# Substitutions in a nanobody against a DUF2141 domain-containing protein

A valine on a strand of the target, a DUF2141 domain-containing protein, stands out in this site: it offers the starting nanobody both a backbone for hydrogen bonding and a nonpolar side chain to rest against.

Target sequence: MIVRPALLALMLAAGSAAAADLTVTVSDIRVQTGQLKIAVIGSAEGWDGKAKPAAVDAAPAAGTQATFRFADLPPGAYAVQVMHDENDNGKLDTNFVGMPIEGYGFSNNPPVMRKPTWDEARFELAADGATLVVHLR

Starting binder sequence: EVQLVESGGGLVQPGGSLRLSCAASGFDFSFYAMSWVRQAPGKGLEWVATISLSSDRTDYVDSVKGRFTISRDNAKKSLYLQMNSLRAEDTAVYYCAKVTPIIGGDWSRGQGTLVTVSS

Folding the sequences together gives this model.
């Protein structure tokens, strides 16, 4: 039995109230080796590598799609980057410079042949949450 | 400031077990996937295992599958590596690492804990 009325005394004390959930489905995973690495980035500075991401997750590339859930994010502007690192799991990840990557994807799926700008990739995460699909290519 | 402090290493005979721990501070631990990496004497860094934010997905280098188990406790901001059936080739300094794919693979990591597997 839930004693929900007692918790109401703290209901609005949290103040910010703003904790939003983001769900990202990564689709078009062509090869089931290596890892998917996903970063949720909360600023243009973060997109340029000059600030920490808001969240970073990783999982084996075990299907044709994978779902990542990020709880308790403040509402606001975000962009998502996904990389499929197909290197042997027995090696430390290599940097982006000069390395082949089997797949990559970004929020909004911008149709560009370069890393999108922050403005091209960003979306608004409202307090009621968001669900995105990012297509690897 | 990100701080990662590894512990639990030591000298153990082949076939033995150790449990490594990593205490994390200075970042929102529950928002980051975490890894263990190791460096054998005179060798480069080798990725060992990765765990997702909620622990629902893990991955391991083939040489440790079935022997090592990565786990985390987000409430305690701690990462663990249970190492069973240890072999001489597992001898290395083990590092806890925060996954940071945007920065070109440069990982924040601690000072490491030495595991020596020897008769």
């Amino acid at each position: 039995m839930i004693v929900r009325p007692a918790l109401l005394a703290l209901m609005l004390a949290a103040g910010s109230a703003a904790a939003a959930d983001l769900t990202v489905t990564v689709s078009d995973i062509r090869v089931q080796t290596g890892q998917l690495k996903i970063a949720v980035i909360g600023s243009a500075e973060g997109w340029d590598g000059k600030a920490k991401p808001a969240a970073v997750d990783a999982a084996p590339a075990a299907g044709t799609q994978a779902t990542f859930r990020f709880a308790d994010l403040p509402p606001g502007a975000y962009a998502v980057q996904v990389m499929h690192d197909e290197n042997d799991n027995g090696k430390l990840d290599t940097n982006f410079v000069g390395m082949p990557i089997e797949g990559y994807g970004f929020s909004n799926n911008p149709p560009v042949m370069r890393k999108p700008t922050w403005d091209e990739a960003r979306f608004e995460l409202a307090a009621d949450g968001a669900t995105l699909v990012v297509h690897l290519r | 400031e990100v701080q990662l402090v590894e512990s639990g290493g030591g000298l153990v005979q082949p076939g033995g077990s150790l449990r490594l721990s990593c205490a994390a501070s200075g970042f929102d631990f529950s928002f980051y996937a975490m890894s263990w990496v190791r460096q054998a004497p005179g060798k480069g860094l080798e990725w060992v295992a990765t765990i997702s934010l909620s622990s629902d997905r893990t991955d391991y280098v083939d040489s440790v599958k079935g022997r090592f188990t990565i786990s985390r406790d987000n409430a305690k901001k701690s990462l663990y590596l249970q190492m069973n059936s240890l072999r001489a080739e597992d001898t290395a300094v083990y590092y806890c690492a925060k996954v940071t794919p945007i920065i070109g693979g440069d990982w924040s990591r601690g000072q490491g804990t030495l595991v020596t597997v020897s008769s």

All structures are computed, and each outcome reflects a model's assessment of the interface rather than a measurement. Numbering is sequential along each chain and follows no antibody scheme.

The valine is target Val56, which pairs with the backbone of binder Phe31 and Ala33 in CDR1, the first binding loop. CDR2 lies against target Asp57, Ala59, Pro60, Phe68 and Phe70, while the binder's framework meets target Gly90 and Leu92.

## Trial 1: Gly104Ile

Predicted affinity falls sharply with Gly104Ile. This CDR3 glycine has no stable contact with the target, yet the variant cannot be placed reliably. The contacts do not explain the loss, though the loop may need glycine's flexibility or small size.

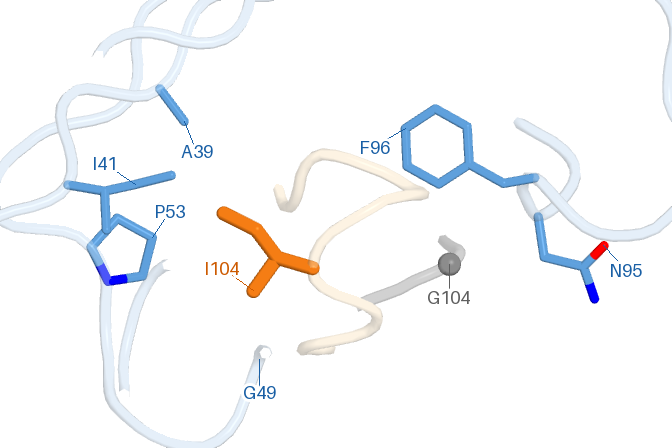
Gly104Ile is overlaid on the earlier pose near target Pro53 and Phe96, with the old side chain gray, the new one orange and target residues blue. Only one of the repeated predictions is pictured each time, with dashes for its possible hydrogen bonds; the text goes by what most predictions agree on, which may be fewer bonds.

## Trial 2: Phe31Leu, Tyr32Trp, Ser52Thr and Lys98Val

Together, Phe31Leu, Tyr32Trp, Ser52Thr and Lys98Val are expected to hurt badly. In the incumbent, the best design so far, binder Phe31 rests on target Ala55, Asp72 and Leu73, and binder Tyr32 hydrogen-bonds to the backbone of target Pro53. Removing binder Lys98 should ease repulsion from target Lys52, but no dependable complex emerges, and no single substitution can be blamed.

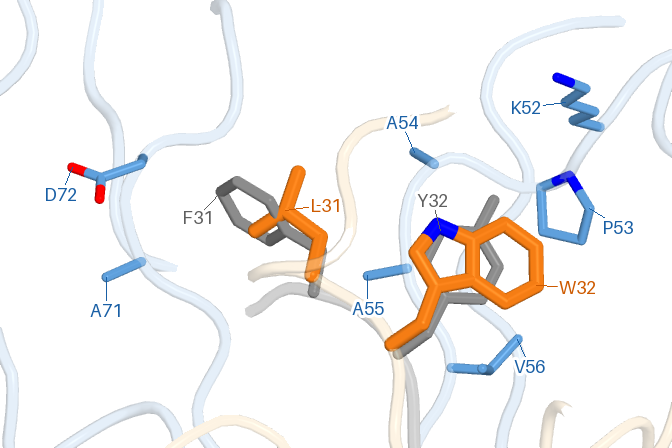
Phe31Leu and Tyr32Trp are shown with target Lys52 through Val56 and Asp72.

## Trial 3: Arg57Tyr

Arg57Tyr causes a large fall in predicted affinity. The CDR2 arginine lies along target Ala59 and Phe68 and hydrogen-bonds to the backbone of Thr67. Tyrosine instead meets target Gln35 and Ala58 through Pro60, the binder shifts, and binder Ala33 and Asp59 lose packing contacts. A rigid ring probably cannot reproduce the reach of arginine's flexible chain and hydrogen-bonding tip.

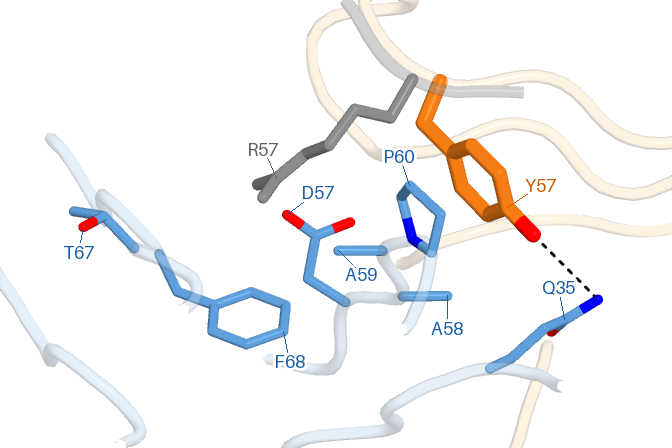
Arg57Tyr is shown among target Gln35, Ala59, Pro60, Thr67 and Phe68.

## Trial 4: Tyr32Ile, Ala33Tyr, Asp59Gln and Ile102Ser

With Tyr32Ile, Ala33Tyr, Asp59Gln and Ile102Ser, predicted affinity falls steeply. In the incumbent, binder Tyr32 and Ala33 lie along target Val56 through Ala58, binder Asp59 touches target Pro60, and binder Ile102 grazes target Gln81. The variant's placement is uncertain. Crowding by the new tyrosine is a plausible cause, but is not tested alone.

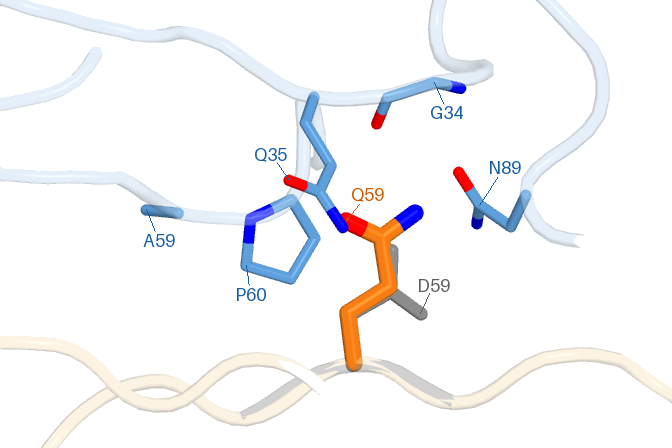
Asp59Gln is overlaid on the earlier pose near target Gln35, Pro60 and Asn89.

## Trial 5: Tyr32Phe

Tyr32Phe is expected to help, and the variant becomes the incumbent. The ring still rests on target Val56, while the hydrogen bond to the backbone of target Pro53 disappears. In this setting, that bond may not repay the cost of stripping water from the hydroxyl.

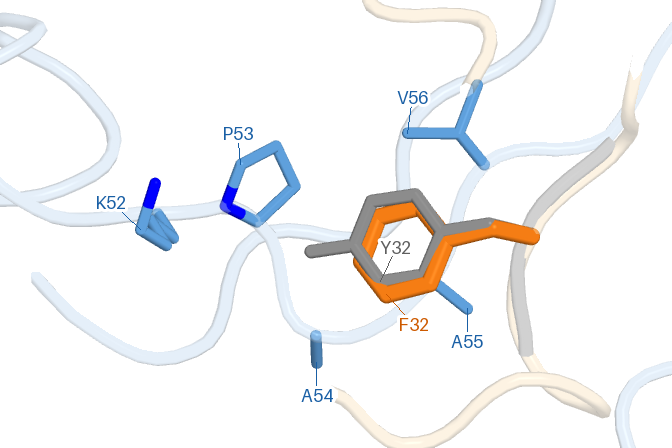
Tyr32Phe is shown beside target Lys52 through Val56.

## Trial 6: Phe31Glu, Ala33Tyr, Pro101Thr and Ile103Leu

Combining Phe31Glu, Ala33Tyr, Pro101Thr and Ile103Leu makes predicted affinity fall far below the incumbent's. No trustworthy pose remains, so any explanation rests on the old contacts. Glutamate would bring negative charge near target Asp72, and tyrosine could again crowd the backbone pairing with target Val56. The effects of the CDR3 substitutions cannot be separated from these.

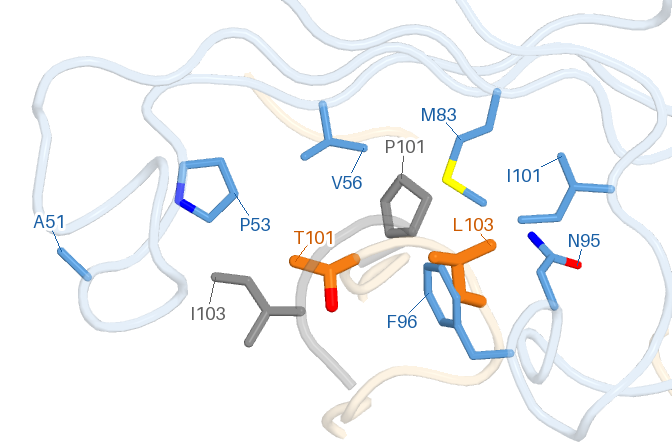
Ile103Leu and Pro101Thr are overlaid on the earlier pose near target Val56, Met83 and Phe96.

## Trial 7: Ala33Lys, Ser52Ile, Thr58Phe and Ile102Gln

The set Ala33Lys, Ser52Ile, Thr58Phe and Ile102Gln is expected to hurt severely. Of the four original binder residues, only Ala33 is closely engaged, and the others merely brush the target. The variant has no well-defined placement, possibly because larger side chains do not fit along target Val56 through Pro60.

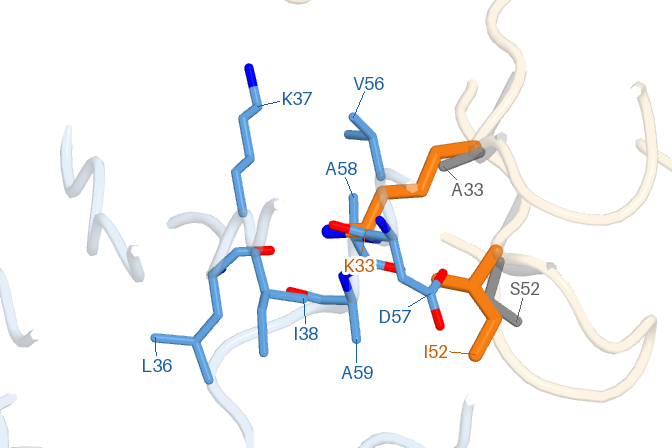
Ala33Lys and Ser52Ile are overlaid on the earlier pose near target Val56 through Ala59.

## Trial 8: Phe31Asn, Phe32Tyr, Pro101Leu and Ile102Glu

With Phe31Asn, Phe32Tyr, Pro101Leu and Ile102Glu, predicted affinity rises, and all four are carried forward. Binder Asn31 gives up target Asp72 and Leu73, keeps Ala55 and Val56, and adds a hydrogen bond to the backbone of Ala54. The restored binder Tyr32 regains its bond to target Pro53. Where proline touched target Val56, binder Leu101 spreads across target Lys37, Ile38, Ala39, Gln81 and Met83. Binder Glu102 makes no lasting contact.

The pose also shifts: binder Thr50 replaces Asp59 as the hydrogen-bond partner of target Gln35, and binder Glu46 leaves target Gly90. Leucine's broader packing is a plausible contributor, but the gain belongs to the whole set.

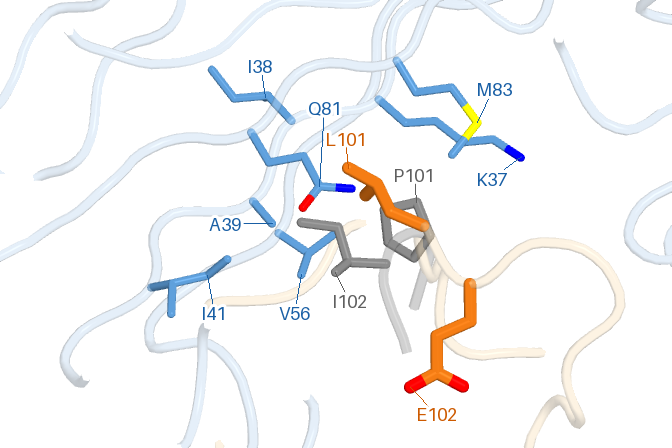
Pro101Leu and Ile102Glu are shown with target Lys37, Ala39, Val56, Gln81 and Met83.

## Trial 9: Ala33Leu

On its own, Ala33Leu produces a steep fall in predicted affinity. Alanine pairs with the backbone of target Val56 and fits against Asp57 and Ala58, whereas the leucine variant cannot be positioned with confidence. There is probably little room beyond a methyl group, which agrees with the earlier sets containing tyrosine or lysine here.

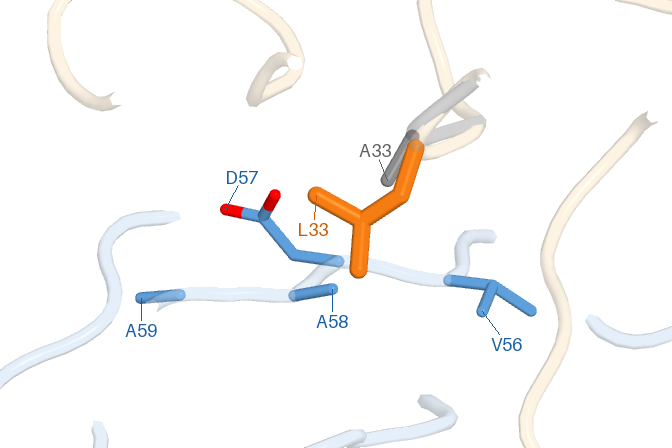
Ala33Leu is overlaid on the earlier pose beside target Val56 through Ala59.

## Trial 10: Arg57Trp

Arg57Trp is expected to hurt greatly. Like tyrosine, tryptophan settles on target Gln35 and Ala58 through Pro60, abandoning Thr67 and Phe68. Binder Thr50 also loses target Gln35, and binder Ala33 loses target Ala58. The two aromatic variants suggest that packing here is a poor exchange for arginine's link to the strand carrying target Thr67.

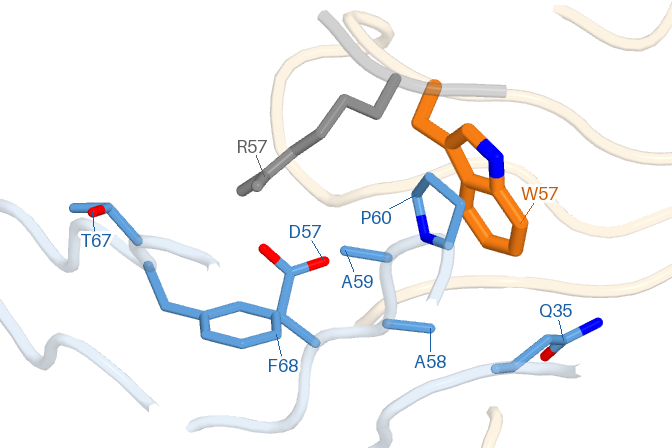
Arg57Trp is shown among target Gln35, Ala58, Pro60, Thr67 and Phe68.

## Trial 11: Leu101Ile

Predicted affinity is essentially unchanged by Leu101Ile, so leucine stays. Isoleucine covers the same target residues, suggesting that this patch accepts either branching pattern. A new backbone hydrogen bond between binder Leu45 and target Leu92 brings no evident benefit.

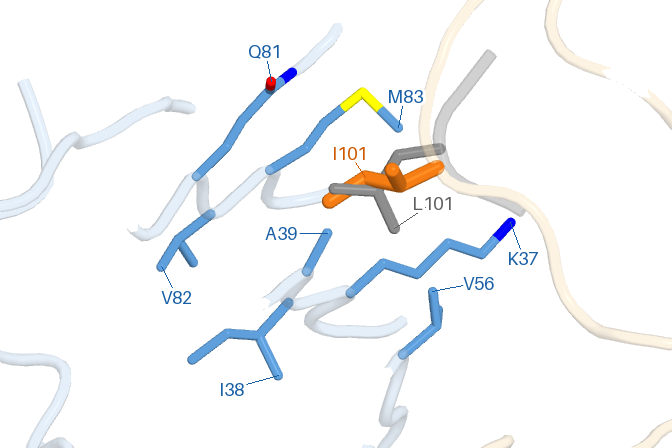
Leu101Ile is shown against target Lys37, Ile38, Ala39, Gln81 and Met83.

## Trial 12: Trp107Gly

Trp107Gly brings a rise in predicted affinity and joins the incumbent. The tryptophan touches target Leu92 in the starting design, but by now it has no persistent contact, and neither does glycine. Binder Asp59 is no longer close to the like-charged target Asp88, which may help, although the contacts give no clear explanation for the gain.

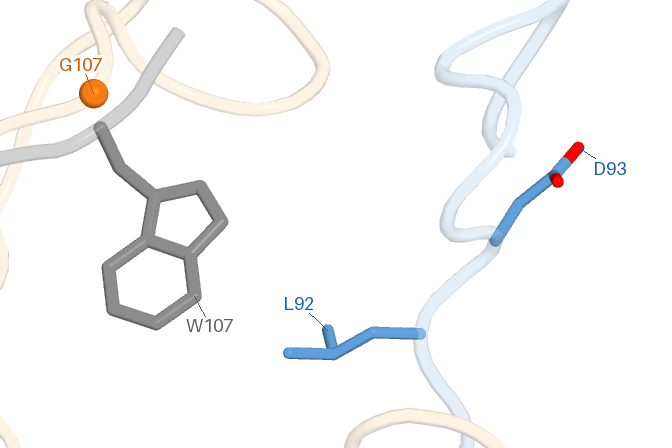
Trp107Gly is shown near target Leu92 and Asp93.

## Trial 13: Asn31Asp

Predicted affinity falls with Asn31Asp. Aspartate keeps the backbone pairing with target Val56 but loses the hydrogen bond to Ala54 and the packing on Ala55. A likely reason is that a carboxylate, unlike an amide, cannot donate a hydrogen bond to a backbone carbonyl. Binder Tyr32 and Trp47 also lose their bonds to target Pro53 and Gly90, and a new salt bridge from binder Asp28 to target Lys52 does not compensate.

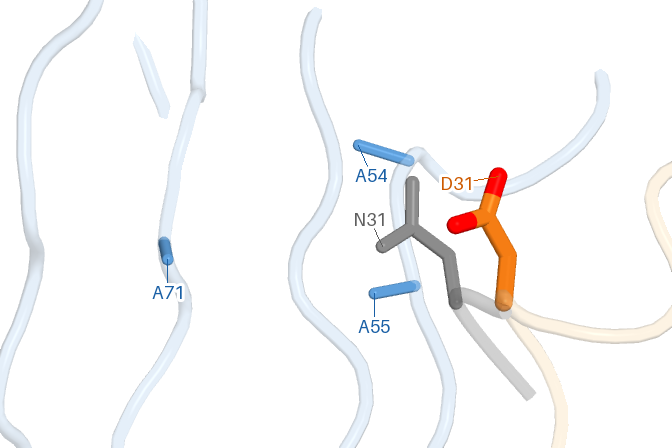
Asn31Asp is shown with target Ala54, Ala55 and Ala71.

## Trial 14: Tyr32Phe, Leu101Asp, Ile103Phe and Gly104Thr

As a group, Tyr32Phe, Leu101Asp, Ile103Phe and Gly104Thr are expected to hurt. Binder Asp101 touches only target Ala39 and Pro53, leaving most of leucine's patch. Binder Phe32 trades its hydrogen bond for packing, binder residue 103 moves from target Phe96 to Thr94, and binder Thr104 finds no regular partner. Charge at position 101 may suit the largely nonpolar patch poorly, but its effect is not isolated.

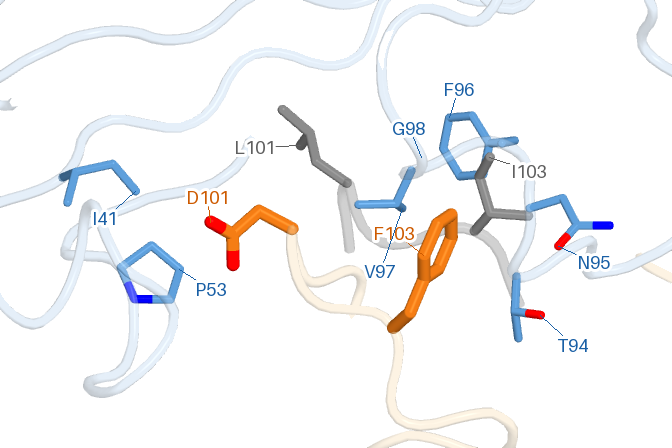
Leu101Asp and Ile103Phe are shown with target Pro53, Thr94 and Phe96.

## Trial 15: Ile103Leu

Ile103Leu leaves predicted affinity about level and is not retained. The side chain exchanges target Phe96 for Thr94, so the Phe96 contact appears replaceable. Binder Asp59 again approaches target Asp88 without a net penalty, which weakens the charge explanation for Trp107Gly.

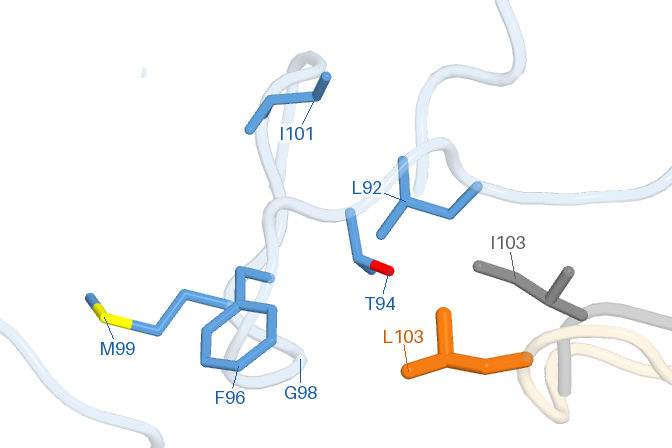
Ile103Leu is shown near target Leu92, Thr94 and Phe96.

## Trial 16: Phe27Tyr, Lys98Trp, Leu101Thr and Ile103Trp

After Phe27Tyr, Lys98Trp, Leu101Thr and Ile103Trp, predicted affinity holds roughly steady, and the incumbent stands. Binder Thr101 keeps leucine's partners and adds a hydrogen bond to target Gln81, suggesting that a small, neutral polar residue can fit. The new aromatic residues make glancing contact at most. Binder Arg57 gains a salt bridge to target Asp57, with no overall advantage.

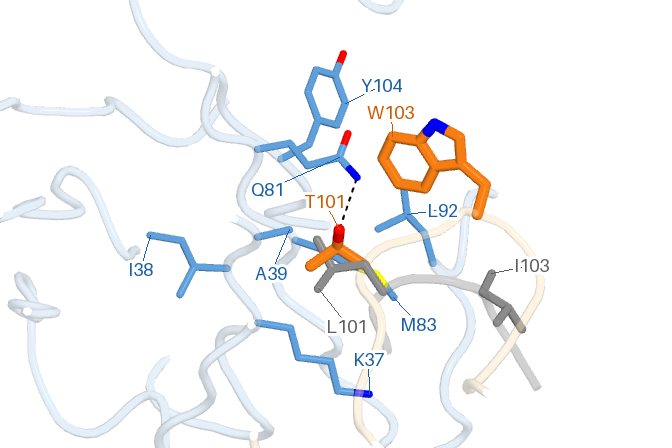
Leu101Thr and Ile103Trp are shown with target Lys37, Gln81, Met83 and Leu92.

## The final design and what the target favors

The best design overall comes from trial 12. It differs from the start by Phe31Asn, Pro101Leu, Ile102Glu and Trp107Gly, with much higher predicted affinity and a confidently modelled interface.

Final binder sequence: EVQLVESGGGLVQPGGSLRLSCAASGFDFSNYAMSWVRQAPGKGLEWVATISLSSDRTDYVDSVKGRFTISRDNAKKSLYLQMNSLRAEDTAVYYCAKVTLEIGGDGSRGQGTLVTVSS

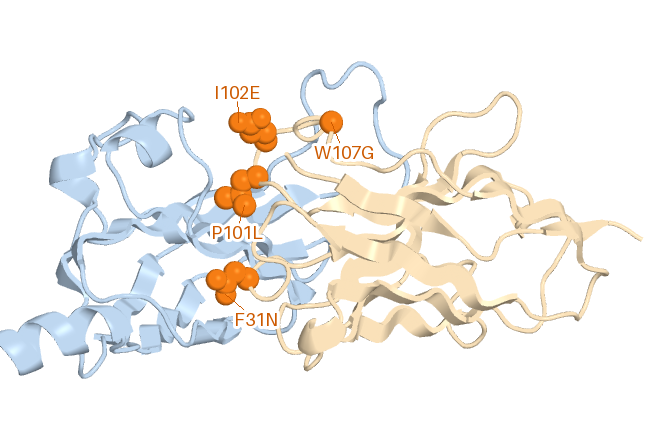
The final complex is shown with the target pale blue, the binder pale orange and side chains that differ from the start as orange spheres.

The predictions favor a binder whose CDR1 backbone pairs with target Val56, with a small alanine at position 33, asparagine over aspartate at 31, and tyrosine or phenylalanine at 32. In CDR2, they favor arginine at 57 reaching target Thr67 and Phe68. In CDR3, they favor an uncharged side chain at 101 covering the patch around target Ala39 and Met83: leucine, isoleucine or, in one combination, threonine. Binder position 103 is more permissive, and glycine is preferred to tryptophan at 107. Binder Thr50, Leu53 and the framework residues against target Gly90 and Leu92 also support the modelled interface, though they are not varied.

The predictions argue against bulk at binder position 33, aromatic rings at 57, isoleucine in place of Gly104, and negative charge at 31 or, less certainly, at 101.